# Editing a nanobody against a Bacteroidota acylphosphatase

We begin with a 126-residue nanobody that lies across the β-strands of its target, an acylphosphatase from Bacteroidota, and reaches into the adjoining loops.

The target: MKKTISIFVSGKVQGVCYRQSTKSRAIEFGITGFVQNLKNGNVHIIATGTDLQLSQLIEWCRHGPDAAIVQNVEVTEIPLQEFDSFKIIRF

The starting nanobody: EVQLVESGGGVVQPGGSLRLSCAASGFTFSEYIMHWVRQAPGKGPEWVSSIFGEEGVALYADSVKGRFTISRDNSKNTLYLQMNSLRPEDTALYYCARTTDLRYIVRGGLEYIDYSSQGTLVTVSS

Here is the predicted structure of the unmutated complex.
């Protein structure tokens, strides 16, 4: 059973390959959705997958790539959304 | 001056269709997340749909998924909501809103909305 979550990641998380690494991990775990940088310096992820797949992504997000310093990871379930891939998006 | 002006509301029978428009001016339209929000008589605001990013990623509330389609035309600074298979419970004041991120969808609460339109009434009844 699939569900969709929102993940807000704060800390030193932009300019450290966080979005590219997230995309790679999401694809590895079988997750669809997207990742984006926010103007406030945070990274935001919308991810659709099974509980197991999403748990793997959440745990990865707590650490991030080597150059990142993750201070907080906020996870919230939202209404199910369906995507055909996992993308990096830009505003 | 920021403006959001919606149109396309009206009275329609159950099963019918309507298309709402929201014309934006006074800001860089493509840099914001655009939302449709509705408020039924005697109820609080309900998020309907959002669209964002250059690719036009769309998100929908469960209550409208499969029946409503959000879209936008950045060259015309216009947001749209195509509403099909309308039901009496879709009766509401519909307005468009902008935000800079998706916290409105995630947490709810009007404090995340930086500007919203006045609204256009949609009535679904026989």
């Amino acid at each position: 059973m699939k569900k969709t979550i929102s993940i807000f990641v704060s800390g030193k998380v932009q300019g450290v390959c966080y979005r590219q690494s997230t995309k790679s991990r999401a694809i590895e775990f079988g997750i669809t959705g997207f990742v984006q940088n926010l103007k406030n310096g945070n990274v935001h992820i919308i991810a659709t997958g099974t509980d197991l797949q999403l748990s793997q992504l959440i745990e990865w997000c707590r650490h991030g790539p080597d150059a990142a310093i993750v201070q907080n990871v906020e996870v919230t379930e939202i209404p199910l959304q369906e995507f055909d891939s996992f993308k990096i998006i830009r505003f | 001056e920021v403006q959001l002006v919606e149109s396309g509301g009206g009275v329609v029978q159950p099963g019918g269709s309507l298309r709402l428009s929201c014309a934006a001016s006074g800001f860089t339209f493509s840099e914001y997340i655009m939302h449709w929000v509705r408020q039924a008589p005697g109820k609080g605001p309900e998020w309907v749909s959002s669209i964002f990013g250059e690719e036009g990623v769309a998100l929908y509330a469960d209550s409208v998924k499969g029946r409503f389609t959000i879209s936008r035309d950045n060259s015309k600074n216009t947001l749209y909501l195509q509403m099909n298979s309308l039901r009496p419970e879709d009766t509401a004041l519909y307005y468009c809103a902008r935000t800079t991120d998706l916290r409105y969808i995630v947490r709810g609460g009007l404090e995340y909305i930086d500007y919203s339109s006045q609204g256009t009434l949609v009535t679904v009844s026989s």

Numbering runs sequentially along each chain, with no antibody scheme. The binder's CDR1 sets I33 against target F91. Around CDR2, binder F52 and V57 cover target F34 and I89, while binder E55 pairs with target K87. CDR3 stretches from target F34 and H44 across to F8 and T76.

All the structures and effects we will discuss are computed, and none is measured. Each round makes one edit to the parent sequence, the best design so far.

## Y104K

Relative to the parent sequence, Y104K seems to leave predicted complex formation about the same, so we keep tyrosine. Neither side chain holds a steady contact from this CDR3 position. The pose shifts, and the contacts gained and lost elsewhere apparently balance.

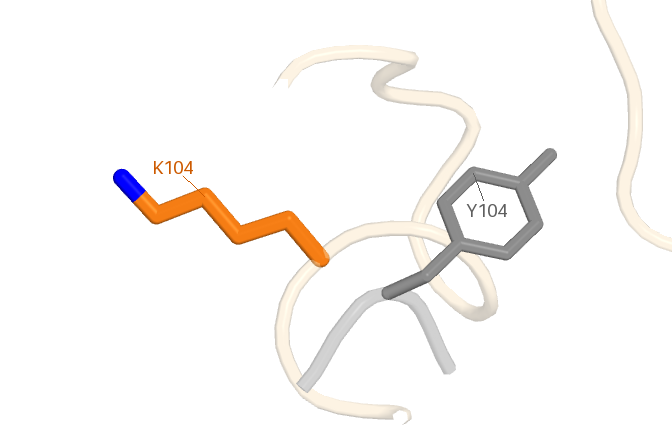
Y104K, with the old binder laid onto the new pose: old side chains are gray, new ones orange and target residues blue, though none is near enough to draw here. Throughout, dashed lines are the polar contacts of just the one model drawn; the discussion ignores those that don't recur across predictions.

## R107F

R107F strengthens predicted binding, and we carry it forward. The CDR3 arginine forms a salt bridge with target E74, whereas phenylalanine rests against target F8. Bringing two aromatic rings together is probably worth more here than the charge pair.

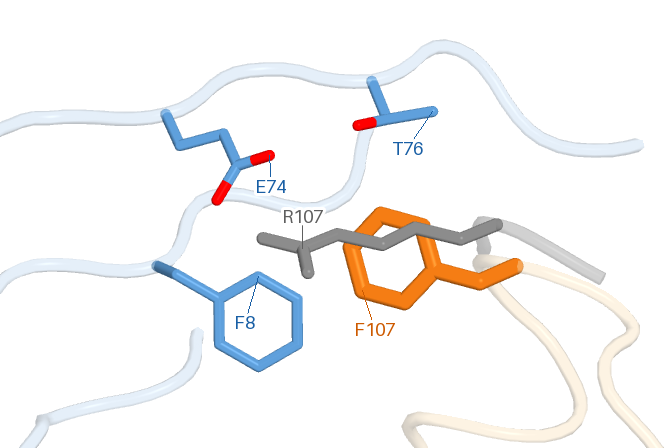
R107F beside target F8, E74 and T76.

## F52L

Once F52L is introduced, the modelled interaction strengthens greatly, and the edit joins the parent sequence. Leucine covers the same target residues as phenylalanine, F34 and I89, while binder T100 and D101 gain contacts with target K39 and L38, respectively. Perhaps the smaller hydrophobic side chain lets CDR3 settle closer.

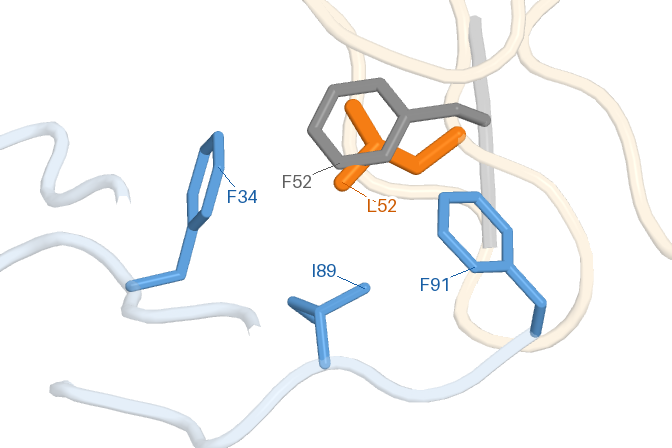
F52L beside target F34, I89 and F91.

## G109N

G109N against the parent sequence is roughly a tie in predicted binding, so glycine stays. Neither residue steadily engages the target from this part of CDR3. Elsewhere, binder L52 reaches target F91, and binder T100 leaves target K39.

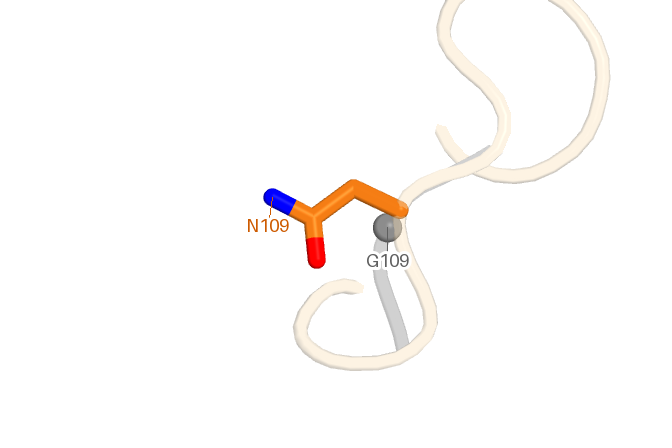
G109N, with no target residue near enough to draw.

## F107G

Relative to the parent sequence, F107G is predicted to strongly disfavor complex formation. The ring by now touches target F8 and E74, and glycine reaches neither. Next door, binder V106 also loses target T76. We keep the phenylalanine, which seems to anchor this stretch of loop.

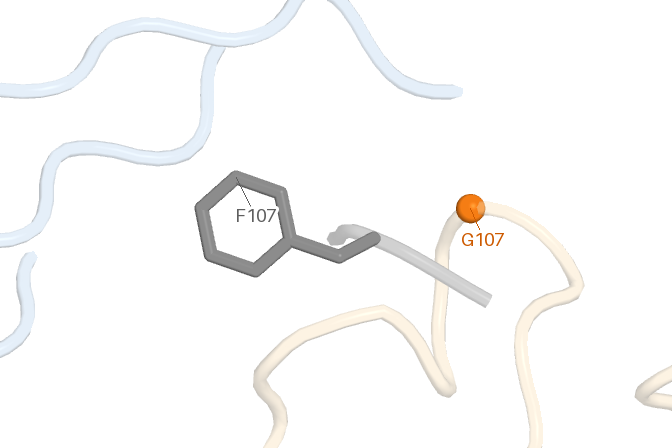
F107G, with the old binder laid onto the new pose and no target residue within drawing range.

## L52W

L52W sharply weakens computed binding, so leucine remains. Tryptophan retains target F34 and I89, adds F91 and hydrogen-bonds to Q36. Yet the CDR3 contacts with target K39 and L38 that arrived with leucine vanish. Extra bulk may buy local contacts at the expense of the overall fit.

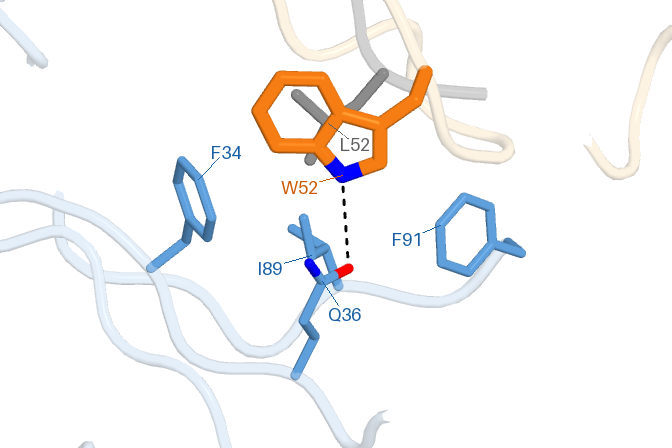
L52W among target F34, Q36, I89 and F91.

## T100E

With T100E in place, the predicted interaction strengthens, and we have a new parent sequence. Threonine in CDR3 simply leans on target K39. Glutamate keeps that contact and adds a salt bridge to the lysine, which probably outweighs binder D101 slipping away from target L38.

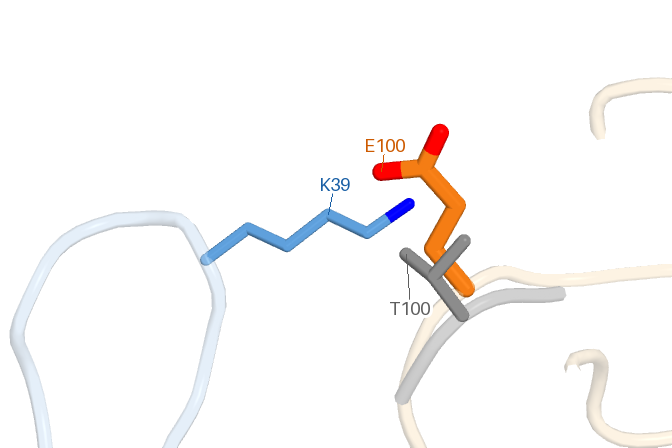
T100E beside target K39.

## L52F

Set L52F against the parent sequence, and predicted binding heavily favors the parent, which we keep. The restored phenylalanine touches target F91 as well as F34 and I89, but binder E100 loses its new salt bridge. Again, an aromatic ring here seems to disturb contacts farther away.

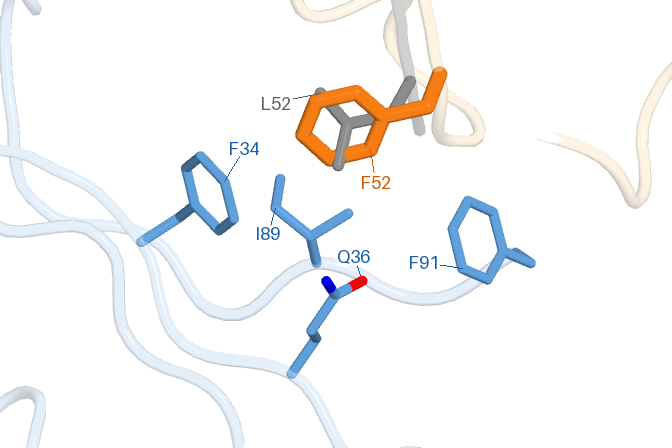
L52F among target F34, Q36, I89 and F91.

## G53A

Compared with the parent sequence, G53A seems to disfavor complex formation in the model, and we drop it. This CDR2 glycine only grazes target I89, R90 and F91. Alanine presses on F91, but binder E55 loses its salt bridge and binder V57 loses target I89. Even a methyl group may nudge the loop out of place.

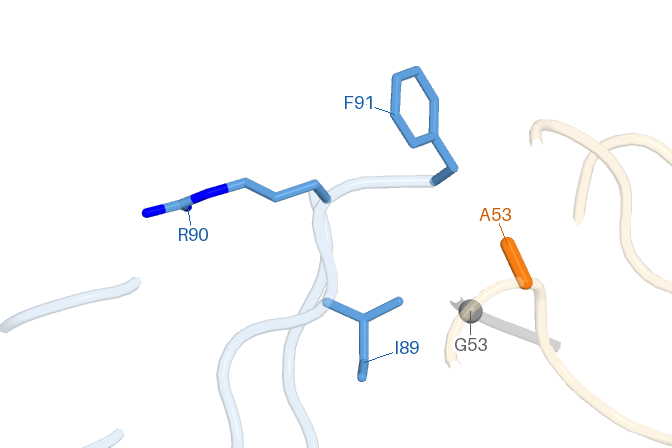
G53A beside target I89, R90 and F91.

## L102Y

L102Y is expected to weaken binding greatly and is set aside. The CDR3 leucine sits on target F34, H44 and I46. Tyrosine gives up I46, spreads onto Q36, L38 and F91, and hydrogen-bonds to Q36, while binder E55 loses its bridge to target K87. A compact hydrophobic side chain apparently suits this patch better.

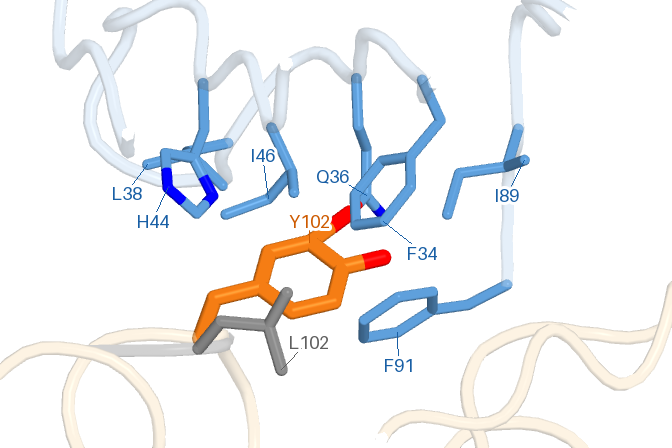
L102Y among target F34, Q36, L38, H44, I46 and F91.

## L59Y

Once L59Y is introduced, the computed interaction becomes much weaker, so we keep leucine. At the edge of CDR2, it nestles against target Q81 and F83. The tyrosine variant cannot be placed reliably, leaving us no contacts with which to explain the loss.

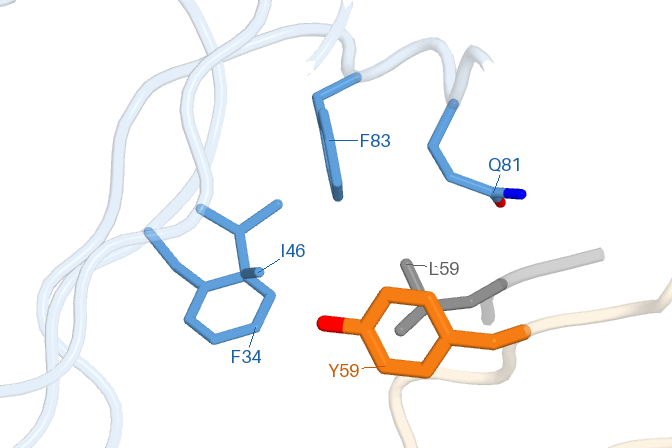
L59Y with target F34, I46, Q81 and F83.

## G53W

Between G53W and the parent sequence, the advantage in predicted binding goes to the parent, and glycine stays. Tryptophan turns glycine's glancing contacts into packing against target I89 and F91 and a hydrogen bond to the R90 backbone. As with alanine, however, binder V57 loses target I89. The loop may depend on glycine's backbone freedom.

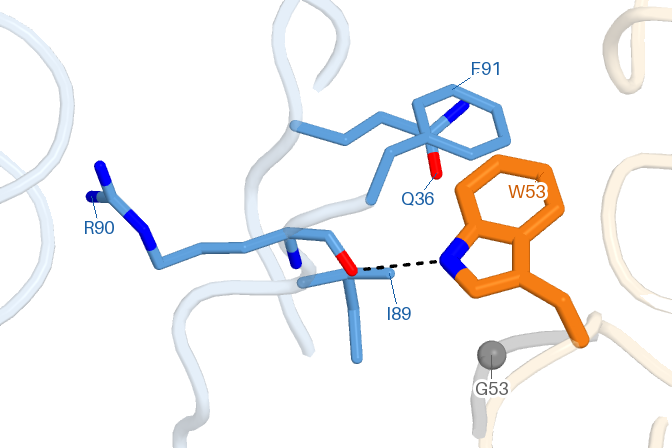
G53W beside target Q36, I89, R90 and F91.

## V106L

Relative to the parent sequence, V106L strongly disfavors modelled complex formation and is discarded. The CDR3 valine fits among target S6, F8, T76 and I78. Leucine retains only F8, and binder R103 and F107 both lose their hold on that ring. The longer side chain may prop the loop off the strands.

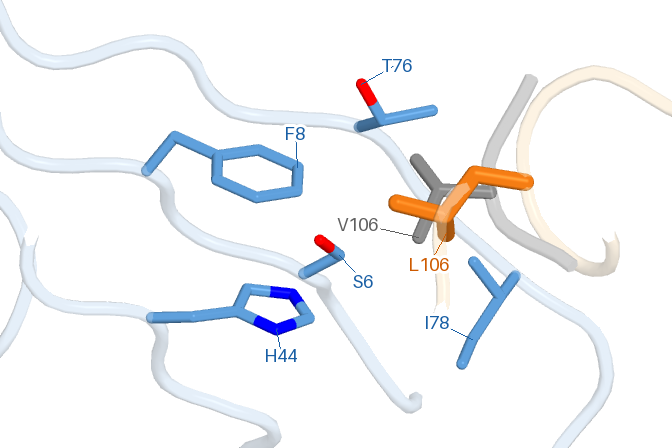
V106L among target S6, F8, H44, T76 and I78.

## L52E

L52E severely weakens predicted binding, and leucine stays. Glutamate keeps target I89 but loses F34. A carboxylate is costly to strip of water against a hydrophobic surface, so this position probably needs nonpolar character as well as moderate size.

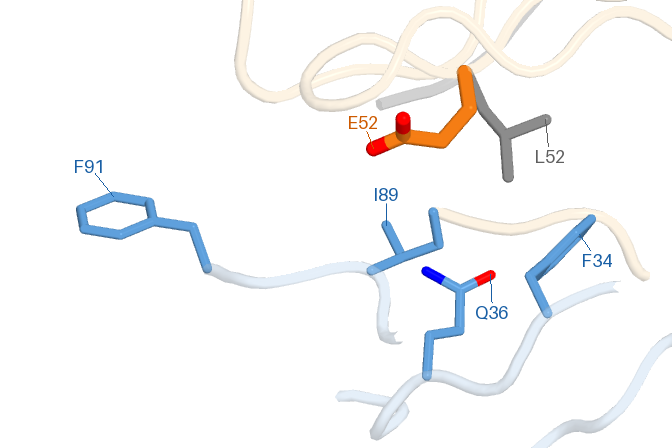
L52E among target F34, Q36, I89 and F91.

## I33L

With I33L introduced, the modelled interaction weakens greatly, so we retain isoleucine. It lies against target F91, which leucine only brushes, and binder E55 loses its salt bridge too. Since the two side chains are isomers, the position of the branch likely matters.

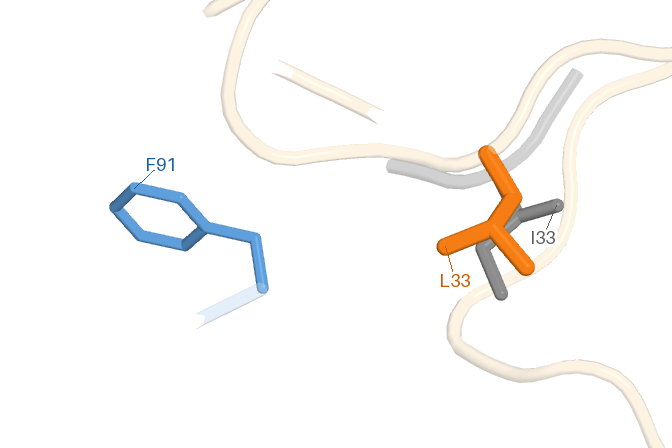
I33L beside target F91.

## D101Y

D101Y versus the parent sequence gives the parent a wide lead in computed binding, and we keep aspartate. This CDR3 residue hardly reaches target L38, yet the tyrosine variant finds no dependable placement. The contacts do not explain why.

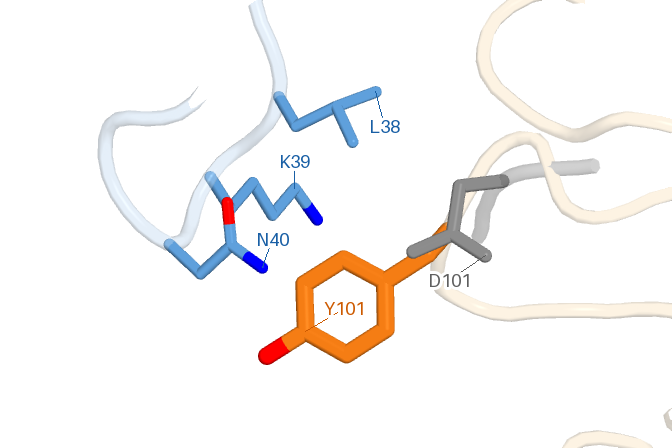
D101Y, laid onto the earlier design's pose, with target L38, K39 and N40.

## L59S

Compared with the parent sequence, L59S is expected to strongly disfavor complex formation, and we leave it behind. Its position on the target is uncertain, so we cannot read new contacts. With both tyrosine and serine faring poorly, leucine's size and nonpolar surface probably suit target Q81 and F83.

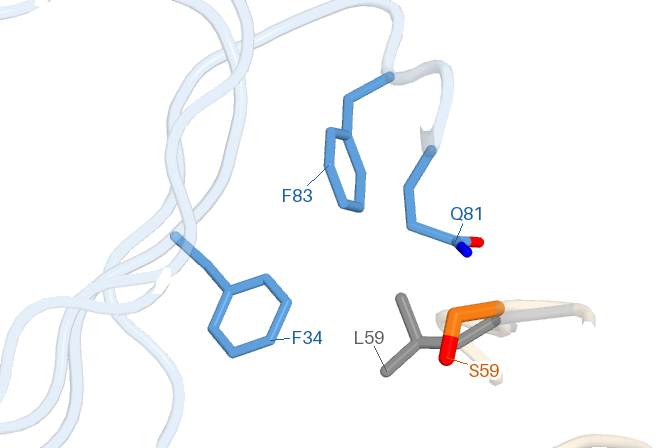
L59S, laid onto the earlier design's pose, with target F34, Q81 and F83.

## V106Y

V106Y greatly weakens predicted binding and is not kept. No trustworthy arrangement of the complex emerges. We can only suspect that the ring is too large for valine's niche among target S6, F8, T76 and I78.

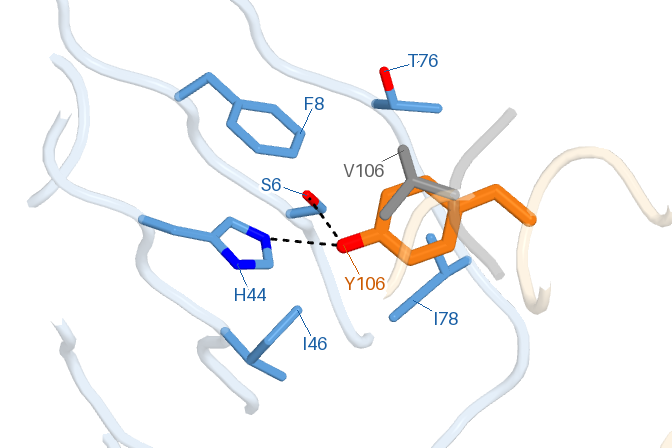
V106Y with target S6, F8, H44, I46, T76 and I78.

## V106S

Once V106S is introduced, the computed interaction weakens sharply, so valine remains. Serine replaces valine's packing with a hydrogen bond to target S6 and a backbone hydrogen bond to target T76, while binder E55 and E100 both lose their salt bridges. Polar bonds apparently cannot substitute for a snug hydrophobic fit here.

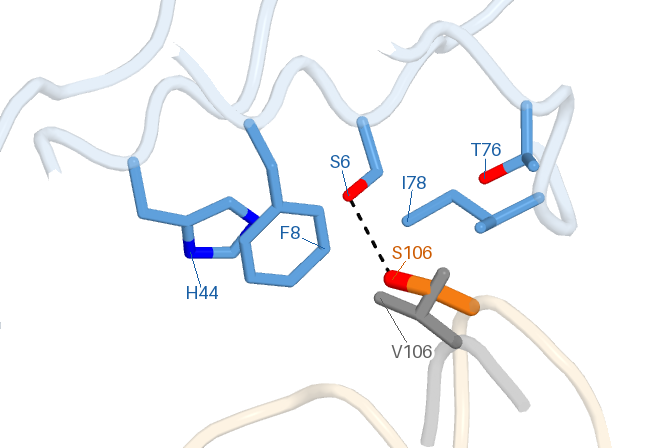
V106S among target S6, F8, H44, T76 and I78.

## R107F, F52L and T100E together

The best design carries these three edits. Its predicted binding is far better than that of the starting nanobody, and its interface is modelled with confidence.

Its sequence: EVQLVESGGGVVQPGGSLRLSCAASGFTFSEYIMHWVRQAPGKGPEWVSSILGEEGVALYADSVKGRFTISRDNSKNTLYLQMNSLRPEDTALYYCARTEDLRYIVFGGLEYIDYSSQGTLVTVSS

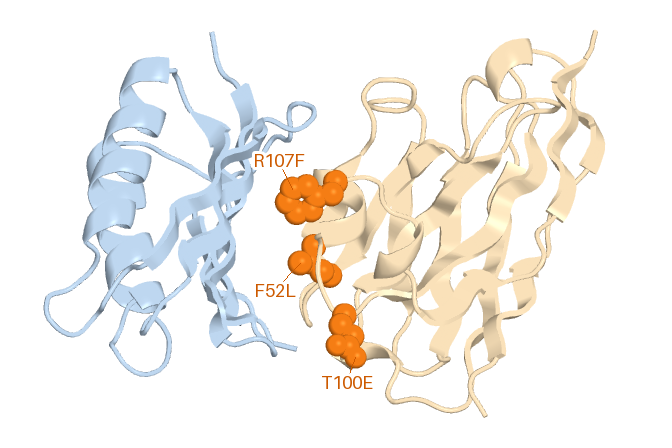
The final complex, with the target pale blue, the binder pale orange and the side chains that differ from the start as orange spheres.

So what does this target want? The predictions favor closely fitted hydrophobic side chains on two patches. Around target F34, I46, I89 and F91, that means binder I33, L52, V57 and L102, with binder L59 extending the cover to target Q81 and F83. Around target F8, it means a small, branched valine at binder position 106 and an aromatic ring at 107. They also favor acidic partners for the target's lysines: binder E100 for K39 and binder E55 for K87.

The predictions argue against aromatics or a negative charge at binder position 52, replacing glycine at 53, leucine at 33, tyrosine at 59, 101 or 102, serine at 59 or 106, extra bulk at 106, and removing the ring at 107. Above all, they favor side chains that fit while leaving the rest of the interface seated, even over those that make more contacts of their own.